# Nanobody design against a bacterial nucleotidyltransferase domain

The starting design is a nanobody that sits against its target, a bacterial polymerase beta nucleotidyltransferase domain-containing protein, using a long CDR3 and the framework face beside it. All structures and binding outcomes here are computed predictions, not experimental measurements.

Target: MSKIYTVPELQSVLSPIFRANGVRKATLFGSYAKGVATASSDVDLLVDSGLRGLAFFGLLEQVTEALDTPVDLIDVSQVETGSEIAREIQKSGVALFEQ

Starting nanobody: EVQLVESGGGLVQPGGSLRLSCAASGRIDYIAMSAWYRQAPGKGRELVAGINSDGDPEYADSVKGRFTISRDNAKNTLYLQMNSLRPEDTAVYYCAAIVRIPDDDDDGYYKNRLYWGQGTLVTVSS

Predicted starting complex, target first:
């Protein structure tokens, strides 16, 4: 049975991982941030990580292993200014982590 | 929906060679990064080699000079050429990929999703 996380649970599980990897800020978006997540929902995360290549691969692997639910992890460098997702994050994003 | 399937594992003597393949299929915009991991019995998974979309490879120190990672973008297939194999290379080898998939909700957005294959066993034994 898939788990539906609360925001505090996500903060508790993910903050040590973000800290260990030097993530500056992490923002929840999508159905979790809107409060409408279901058992089939991804955990959608935007990070300001400064990571590239295999270091980013490692961050994604650690986050994925820590949760029982599929994860979509995007770095701020991958988000186009003015896009619909940028607007969604601005409107309904929920901060999970900040240095 | 995205599937990664490894092949090419088997039993080989020390000093021998194997070539692993990993075929990706499903709903894929493109593969941003690919990697081979391995897991020996009783150990954690470890990164063996990785390659980004530009074709730049990285290797674990333990395999540098013996293993070569490569990719055929037209076939969405990742390869690992393993030469000069040693008993300590014995492990289940896993393909992993960060796959960019379309997001039906937003034209300026894409999802990066980590997928794993089921693994292929490599045994190096005399």
């Amino acid at each position: 049975m898939s788990k539906i996380y609360t925001v505090p649970e996500l903060q508790s599980v993910l903050s040590p991982i973000f800290r260990a990897n030097g993530v500056r800020k992490a923002t929840l978006f999508g159905s979790y941030a809107k409060g409408v997540a279901t058992a089939s929902s991804d955990v959608d995360l935007l990070v300001d990580s400064g990571l590239r290549g295999l270091a980013f691969f490692g961050l994604l692997e650690q986050v994925t292993e820590a949760l029982d639910t599929p994860v979509d992890l995007i770095d701020v460098s991958q988000v186009e200014t003015g896009s619909e997702i940028a607007r969604e994050i601005q409107k309904s994003g929920v901060a999970l982590f900040e240095q | 929906e995205v599937q990664l399937v490894e092949s090419g594992g088997g039993l080989v003597q020390p000093g021998g060679s194997l070539r692993l393949s990993c075929a990706a299929s499903g709903r894929i915009d493109y593969i941003a990064m690919s990697a081979w991991y391995r897991q020996a019995p009783g150990k954690g998974r470890e990164l063996v080699a990785g390659i980004n979309s530009d074709g730049d490879p990285e290797y674990a120190d333990s395999v540098k000079g013996r293993f070569t990672i490569s990719r055929d973008n037209a076939k969405n297939t990742l390869y690992l050429q393993m030469n000069s194999l040693r008993p300590e290379d014995t492990a289940v080898y896993y393909c992993a990929a960060i796959v960019r998939i379309p997001d039906d909700d937003d034209d300026g957005y894409y999802k990066n999703r980590l997928y794993w294959g089921q693994g292929t066993l490599v045994t190096v034994s005399s």

Numbering runs sequentially along each chain, not by an antibody scheme. Binder M33, A35, Y37, A96, I98 and L114 gather around F57 on a target helix. In CDR3, Y109, K111, N112 and R113 meet an acidic patch around target D42 and D72, while binder D106 reaches target E84 and I85 on another helix. Each variant is made from the best design so far, the parent, and compared with it.

1. D106G+Y109R+R113Q is predicted to bind worse. The variant has no reliable placement, so its contacts are unknown. Losing R113's salt bridge to target D42 or Y109's packing on target F29, I74 and I85 could matter, as could a loop loosened by glycine.

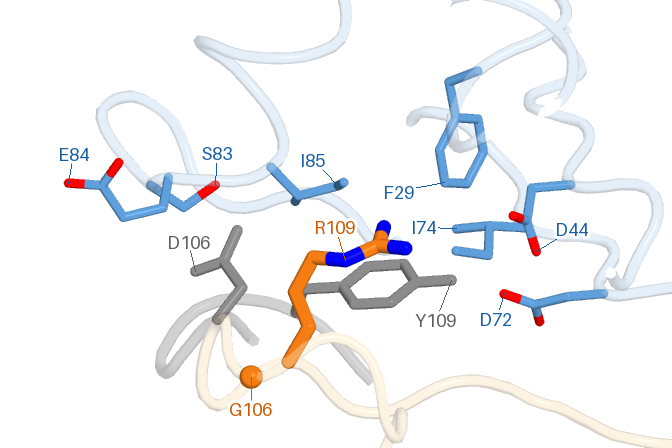
Y109R and D106G laid onto the parent's pose near target F29, D72 and I85, with old side chains gray, new ones orange and target residues blue. Only one of the repeated predictions is pictured each time, with dashes for its possible hydrogen bonds; the discussion ignores those that don't recur across predictions.

2. D106Y comes out ahead in the prediction and is carried forward. Tyrosine gives up aspartate's hydrogen bond to the backbone of target I85, but still lies against target E84 and I85 and now reaches E88. A neutral ring probably suits this glutamate-rich helix better than another negative charge.

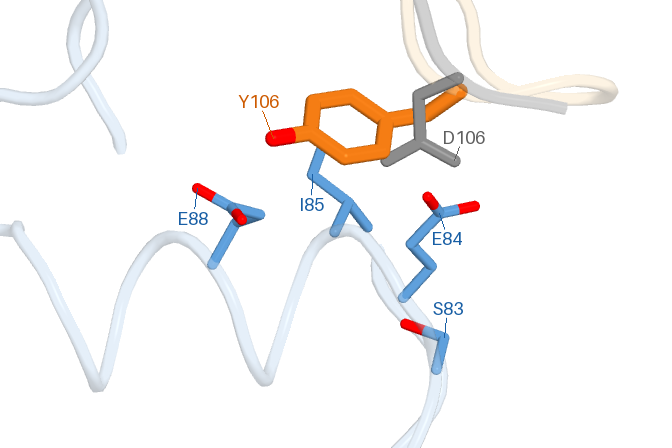
D106Y beside target E84, I85 and E88.

3. With Y110F+K111P+L114V, predicted binding is weaker. F110 retains the backbone hydrogen bond to target Q78, but proline removes K111's salt bridges to target D44 and D72. L114 spans target F57, L60, E61 and T64, whereas the shorter valine reaches only L60. Either loss could explain the decline.

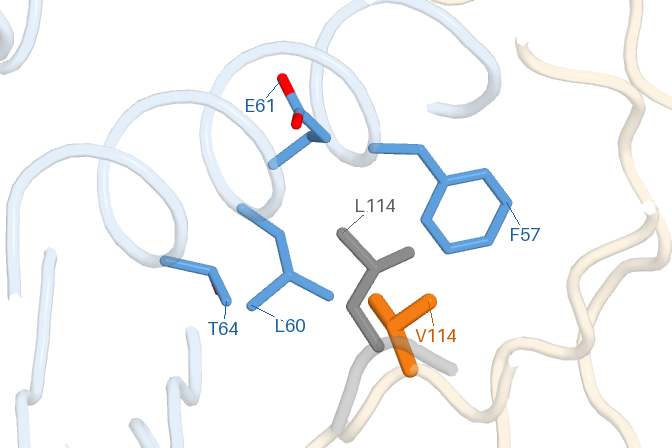
L114V beside target F57, L60, E61 and T64.

4. A35P+R113D is expected to be a much weaker binder, and no dependable pose emerges. In the parent, A35 touches target F57 and R113 pairs with target D42 and D72. Aspartate would probably be repelled by those acids, while proline may distort the binder strand beneath target F57.

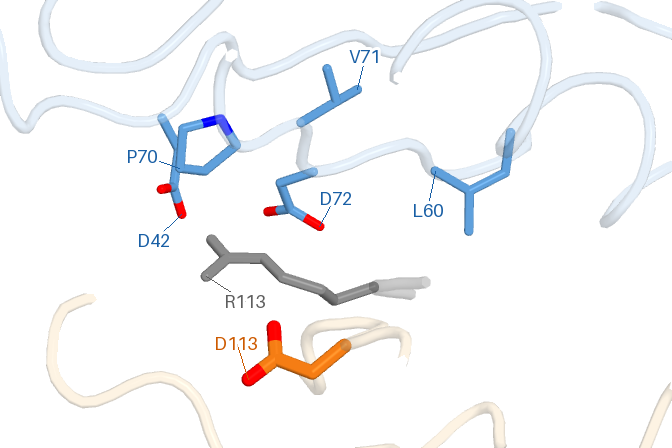
R113D near target D42, V71 and D72.

5. M33T+N112Q is predicted to bind far better and becomes the parent. Threonine keeps methionine's contacts with target G53, L54 and F57. Q112 preserves the hydrogen bonds to target L73 and Q78, trades packing on target F56 for I74, and adds a backbone hydrogen bond to target D72. Binder Y109 also regains contact with target F29 and its hydrogen bond to D72, though some contacts elsewhere lapse. Better seating along the target strand seems plausible, but the two replacements' contributions cannot be separated.

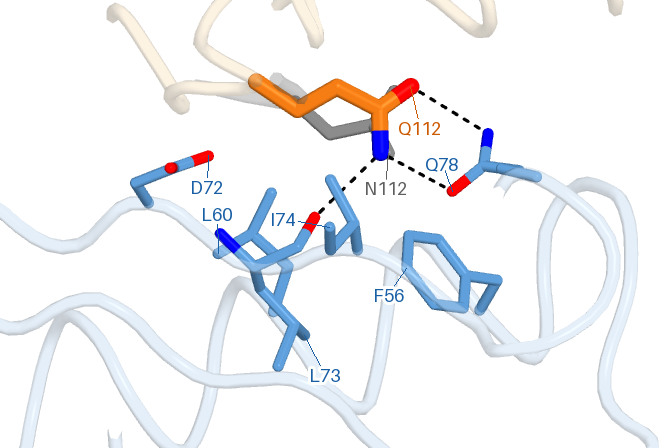
N112Q among target F56, D72, L73, I74 and Q78.

6. Predicted binding is stronger with D107P+Y109R+R113K, and all three are kept. Proline removes a negative charge near target E84 without making a lasting contact itself. R109 still rests on target F29 and I85 and adds salt bridges to target D44 and D72, while K113 maintains the bridge to target D42. Better charge matching is the likely reason. Y109R also appears in variant 1, so its value may depend on the surrounding sequence.

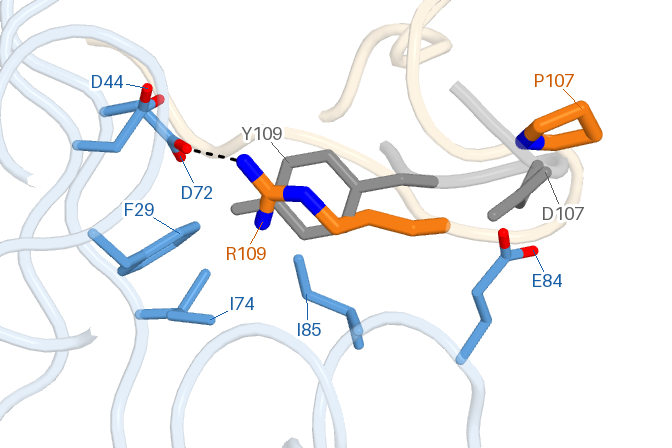
Y109R and D107P near target F29, D44, D72 and E84.

7. T33F+S34I+K113N falls far behind in the prediction. F33 touches the same target residues as threonine, and I34 has no consistent target partner. N113 exchanges the salt bridge to target D42 for a hydrogen bond to the backbone of target V71. The lost charge may matter, as may added bulk in CDR1, but the contacts do not clearly explain so large a drop.

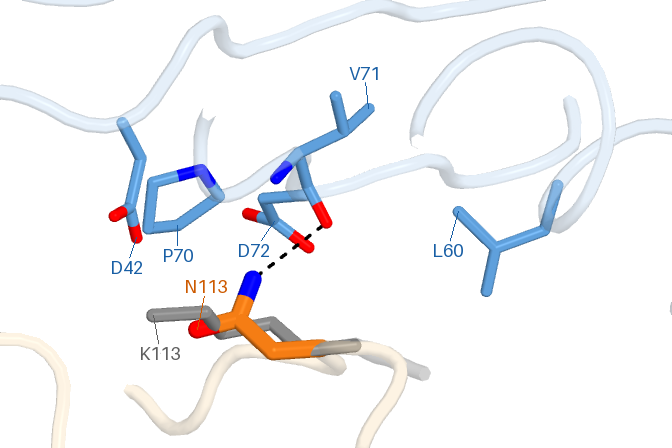
K113N beside target D42, V71 and D72.

8. A96L+Y106A+L114W is predicted to be very harmful, leaving the binder's position uncertain. In the parent, A96 and L114 both abut target F57, so enlarging them may overcrowd it. Alanine also removes the ring that lies along target E84, I85 and E88 and hydrogen-bonds to target K34.

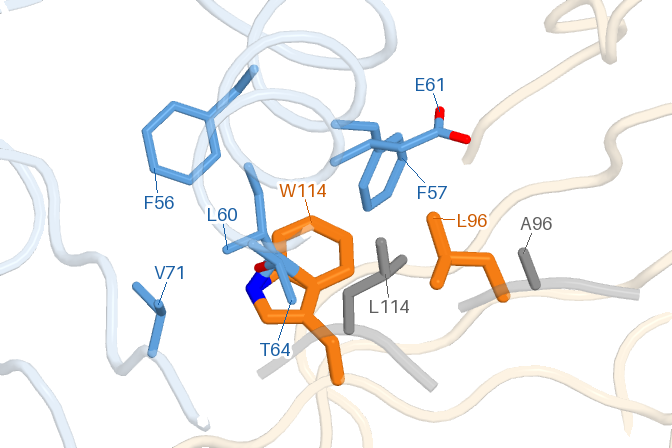
L114W and A96L near target F57, L60 and E61.

9. E58L+K111R is expected to be a weaker binder. L58 touches target L54 as the glutamate does, and R111 keeps the salt bridges to target D42 and D44 while adding one to D72. These contacts do not explain the result, and an extra modelled salt bridge is evidently no guarantee of improvement.

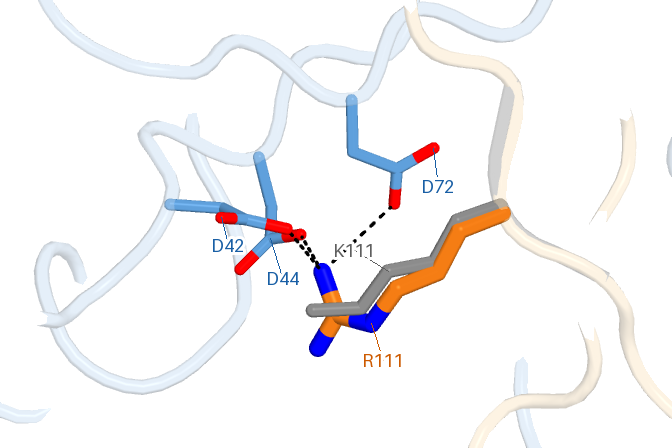
K111R beside target D42, D44 and D72.

10. With K111E+K113L, predicted binding is much weaker. E111 puts a carboxylate beside target D42, D44 and D72, where lysine forms salt bridges to the first two. L113 lies against target P70, V71 and D72 but cannot pair with D42. Turning attraction into repulsion at this patch is the likely cost.

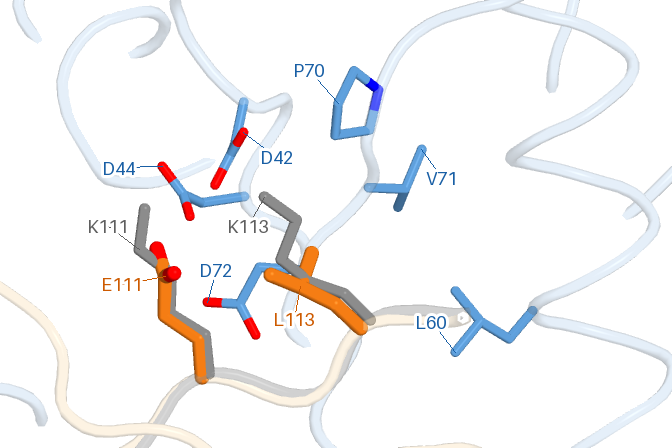
K113L and K111E near target D42, D44, P70 and D72.

11. T33H+I98Y+Q112V is predicted to bind far worse, with no trustworthy pose to inspect. The parent's T33 and I98 sit against target F57, where larger rings may not fit. Valine also lacks the amide that lets Q112 form side-chain hydrogen bonds near target L73 and Q78.

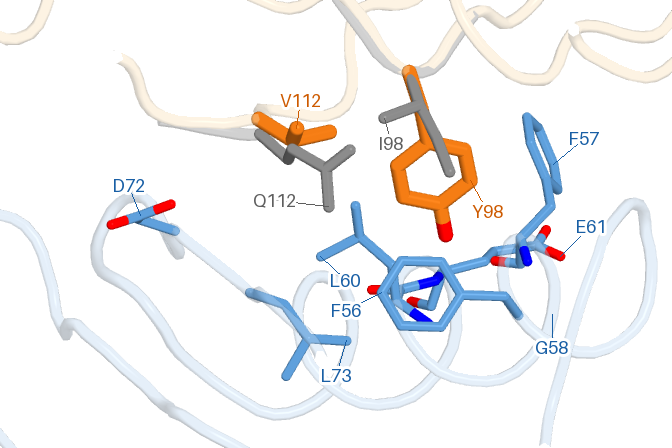
I98Y and Q112V laid onto the parent's pose near target F56, F57, D72 and L73.

12. T33D+Q112A+L114D comes out far behind in the prediction, and its placement is unresolved. Alanine removes Q112's reach to target I74 and Q78. The aspartates would bring charge against target L54, F57 and L60, which is probably costly to bury, and D114 could also repel target E61.

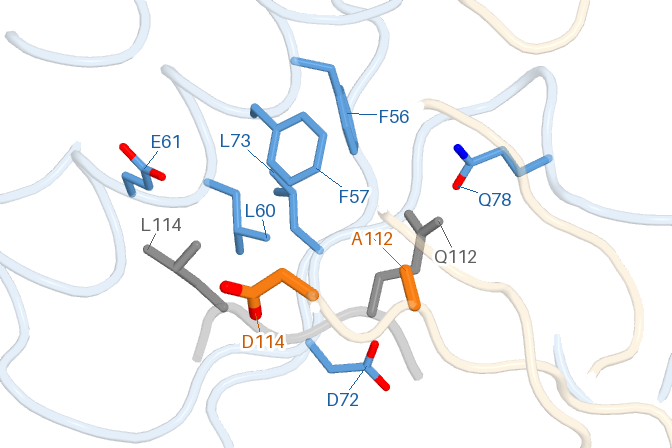
Q112A and L114D near target F57, L60, E61 and Q78.

13. T33S+Y106V+K113F is predicted to bind worse. S33 only grazes target F57, and V106 keeps just target E84 from tyrosine's partners. F113 spreads over target D42, P70, V71 and D72 but forms no salt bridge. Thinner packing and lost charge seem to outweigh gains elsewhere, including a bridge from binder R109 to target E88.

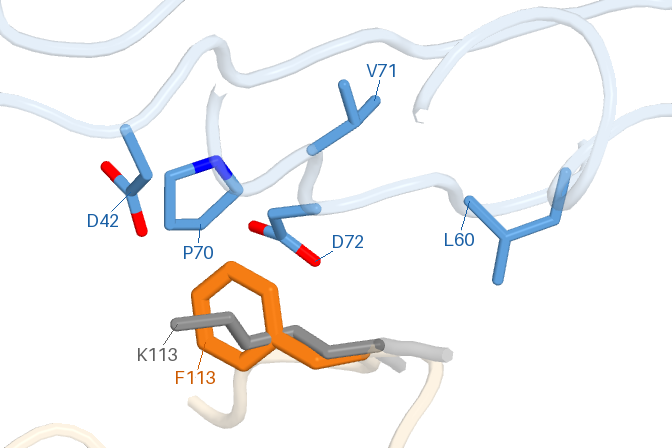
K113F beside target D42, P70, V71 and D72.

14. Predicted binding is far weaker for A97F+Q112Y, which yields no reliable pose. The parent's A97 hardly reaches target F57, so phenylalanine might instead disturb the base of CDR3. Tyrosine may be too large for Q112's place beside target L73, I74 and Q78.

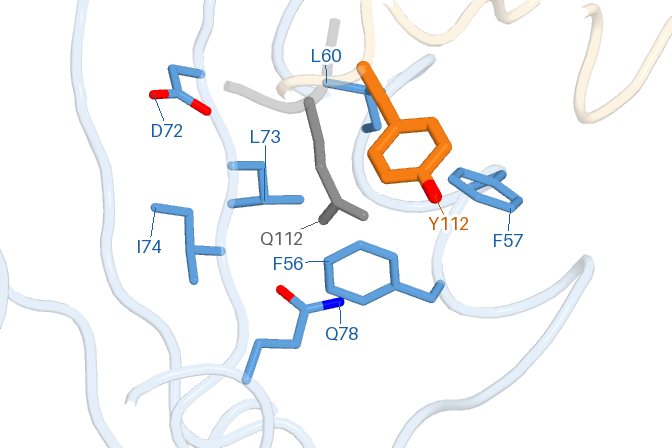
Q112Y near target F56, L73, I74 and Q78.

15. Y106R+Q112N is expected to be a much weaker binder. Arginine exchanges tyrosine's broad contact for a salt bridge to target E88, and N112 only brushes target D72, L73 and Q78. Asparagine does form hydrogen bonds there in earlier parents, so its shorter reach is probably only part of the explanation.

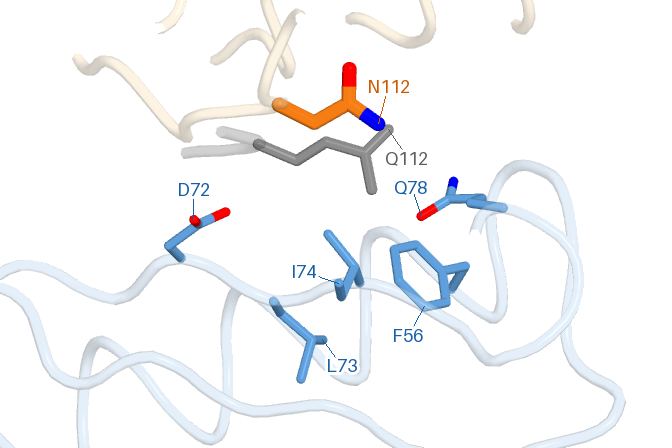
Q112N beside target D72, L73 and Q78.

16. Y106D, restoring the starting residue, is predicted to be very harmful, and the binder can no longer be placed with confidence. Tyrosine's hydrogen bond to target K34 and packing on target E84, I85 and E88 give way to a short acid that those glutamates probably repel. This agrees with variant 2.

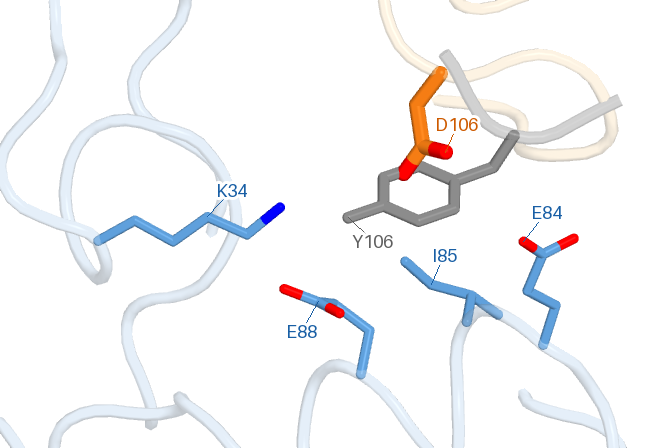
Y106D laid onto the parent's pose near target K34, E84, I85 and E88.

17. T33S+Y106V+Q112D lands far behind in the prediction, without a dependable pose. The first two replacements also occur in variant 13, which loses less, casting suspicion on D112 without isolating it. Aspartate lacks glutamine's side-chain donor for the backbone of target L73 and would add negative charge near target D72.

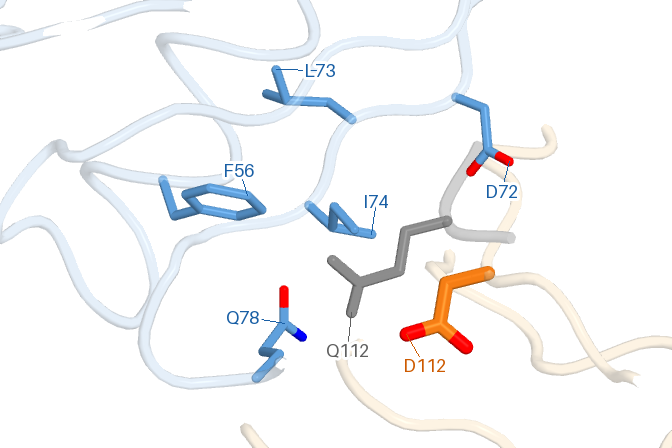
Q112D near target D72, L73, I74 and Q78.

18. Q112Y alone is predicted to bind far worse, and its contacts cannot be read reliably. A rigid ring probably cannot reproduce glutamine's hydrogen bonding to target L73 and Q78, and may push the two backbones apart. This replacement would suffice to account for variant 14.

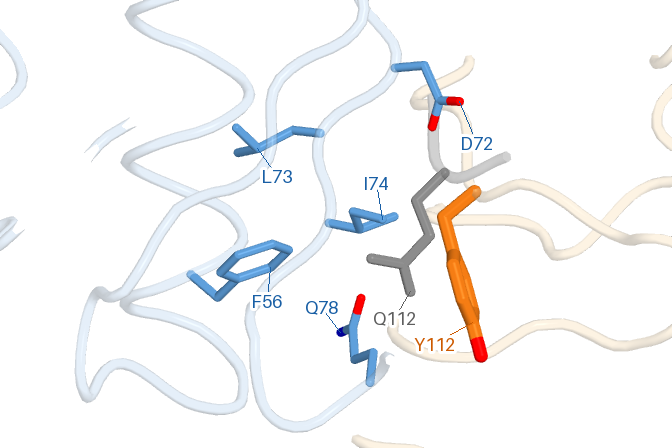
Q112Y beside target F56, D72, L73, I74 and Q78.

The best design overall is variant 6, which carries M33T+D106Y+D107P+Y109R+N112Q+R113K. It is predicted to bind far better than the start, with a confidently modelled interface.

Final nanobody: EVQLVESGGGLVQPGGSLRLSCAASGRIDYIATSAWYRQAPGKGRELVAGINSDGDPEYADSVKGRFTISRDNAKNTLYLQMNSLRPEDTAVYYCAAIVRIPDDDYPGRYKQKLYWGQGTLVTVSS

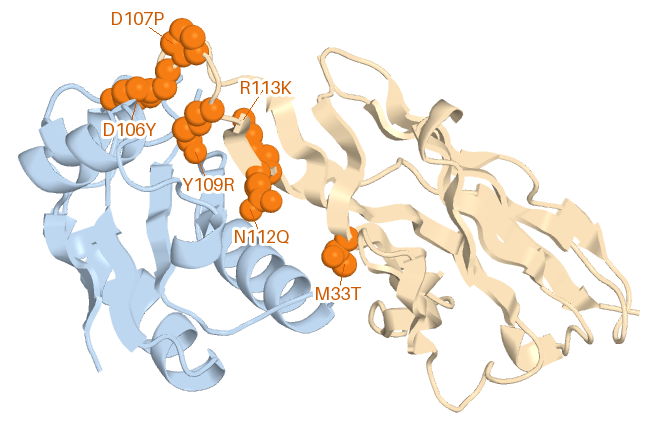
The final complex, with the target pale blue, the binder pale orange and side chains that differ from the start as orange spheres.

The predictions favor tyrosine at binder position 106, along target E84, I85 and E88, and glutamine at 112, bonded to the target's D72–I74 strand and Q78. These choices have the most direct support, from single replacements. Evidence from combined replacements favors positive side chains facing target D42, D44 and D72: arginine at 109 and lysines at 111 and 113. Around target F57, the preferred binder surface is uncharged and mostly modest in size, with T33, A35, A96, I98 and L114 alongside framework Y37.

The predictions argue against aspartate at 106 and tyrosine at 112. Less directly, they also disfavor acids at 111 to 114, shorter side chains at 112 or 114, loss of the positive charge at 113, and added bulk or charge around target F57.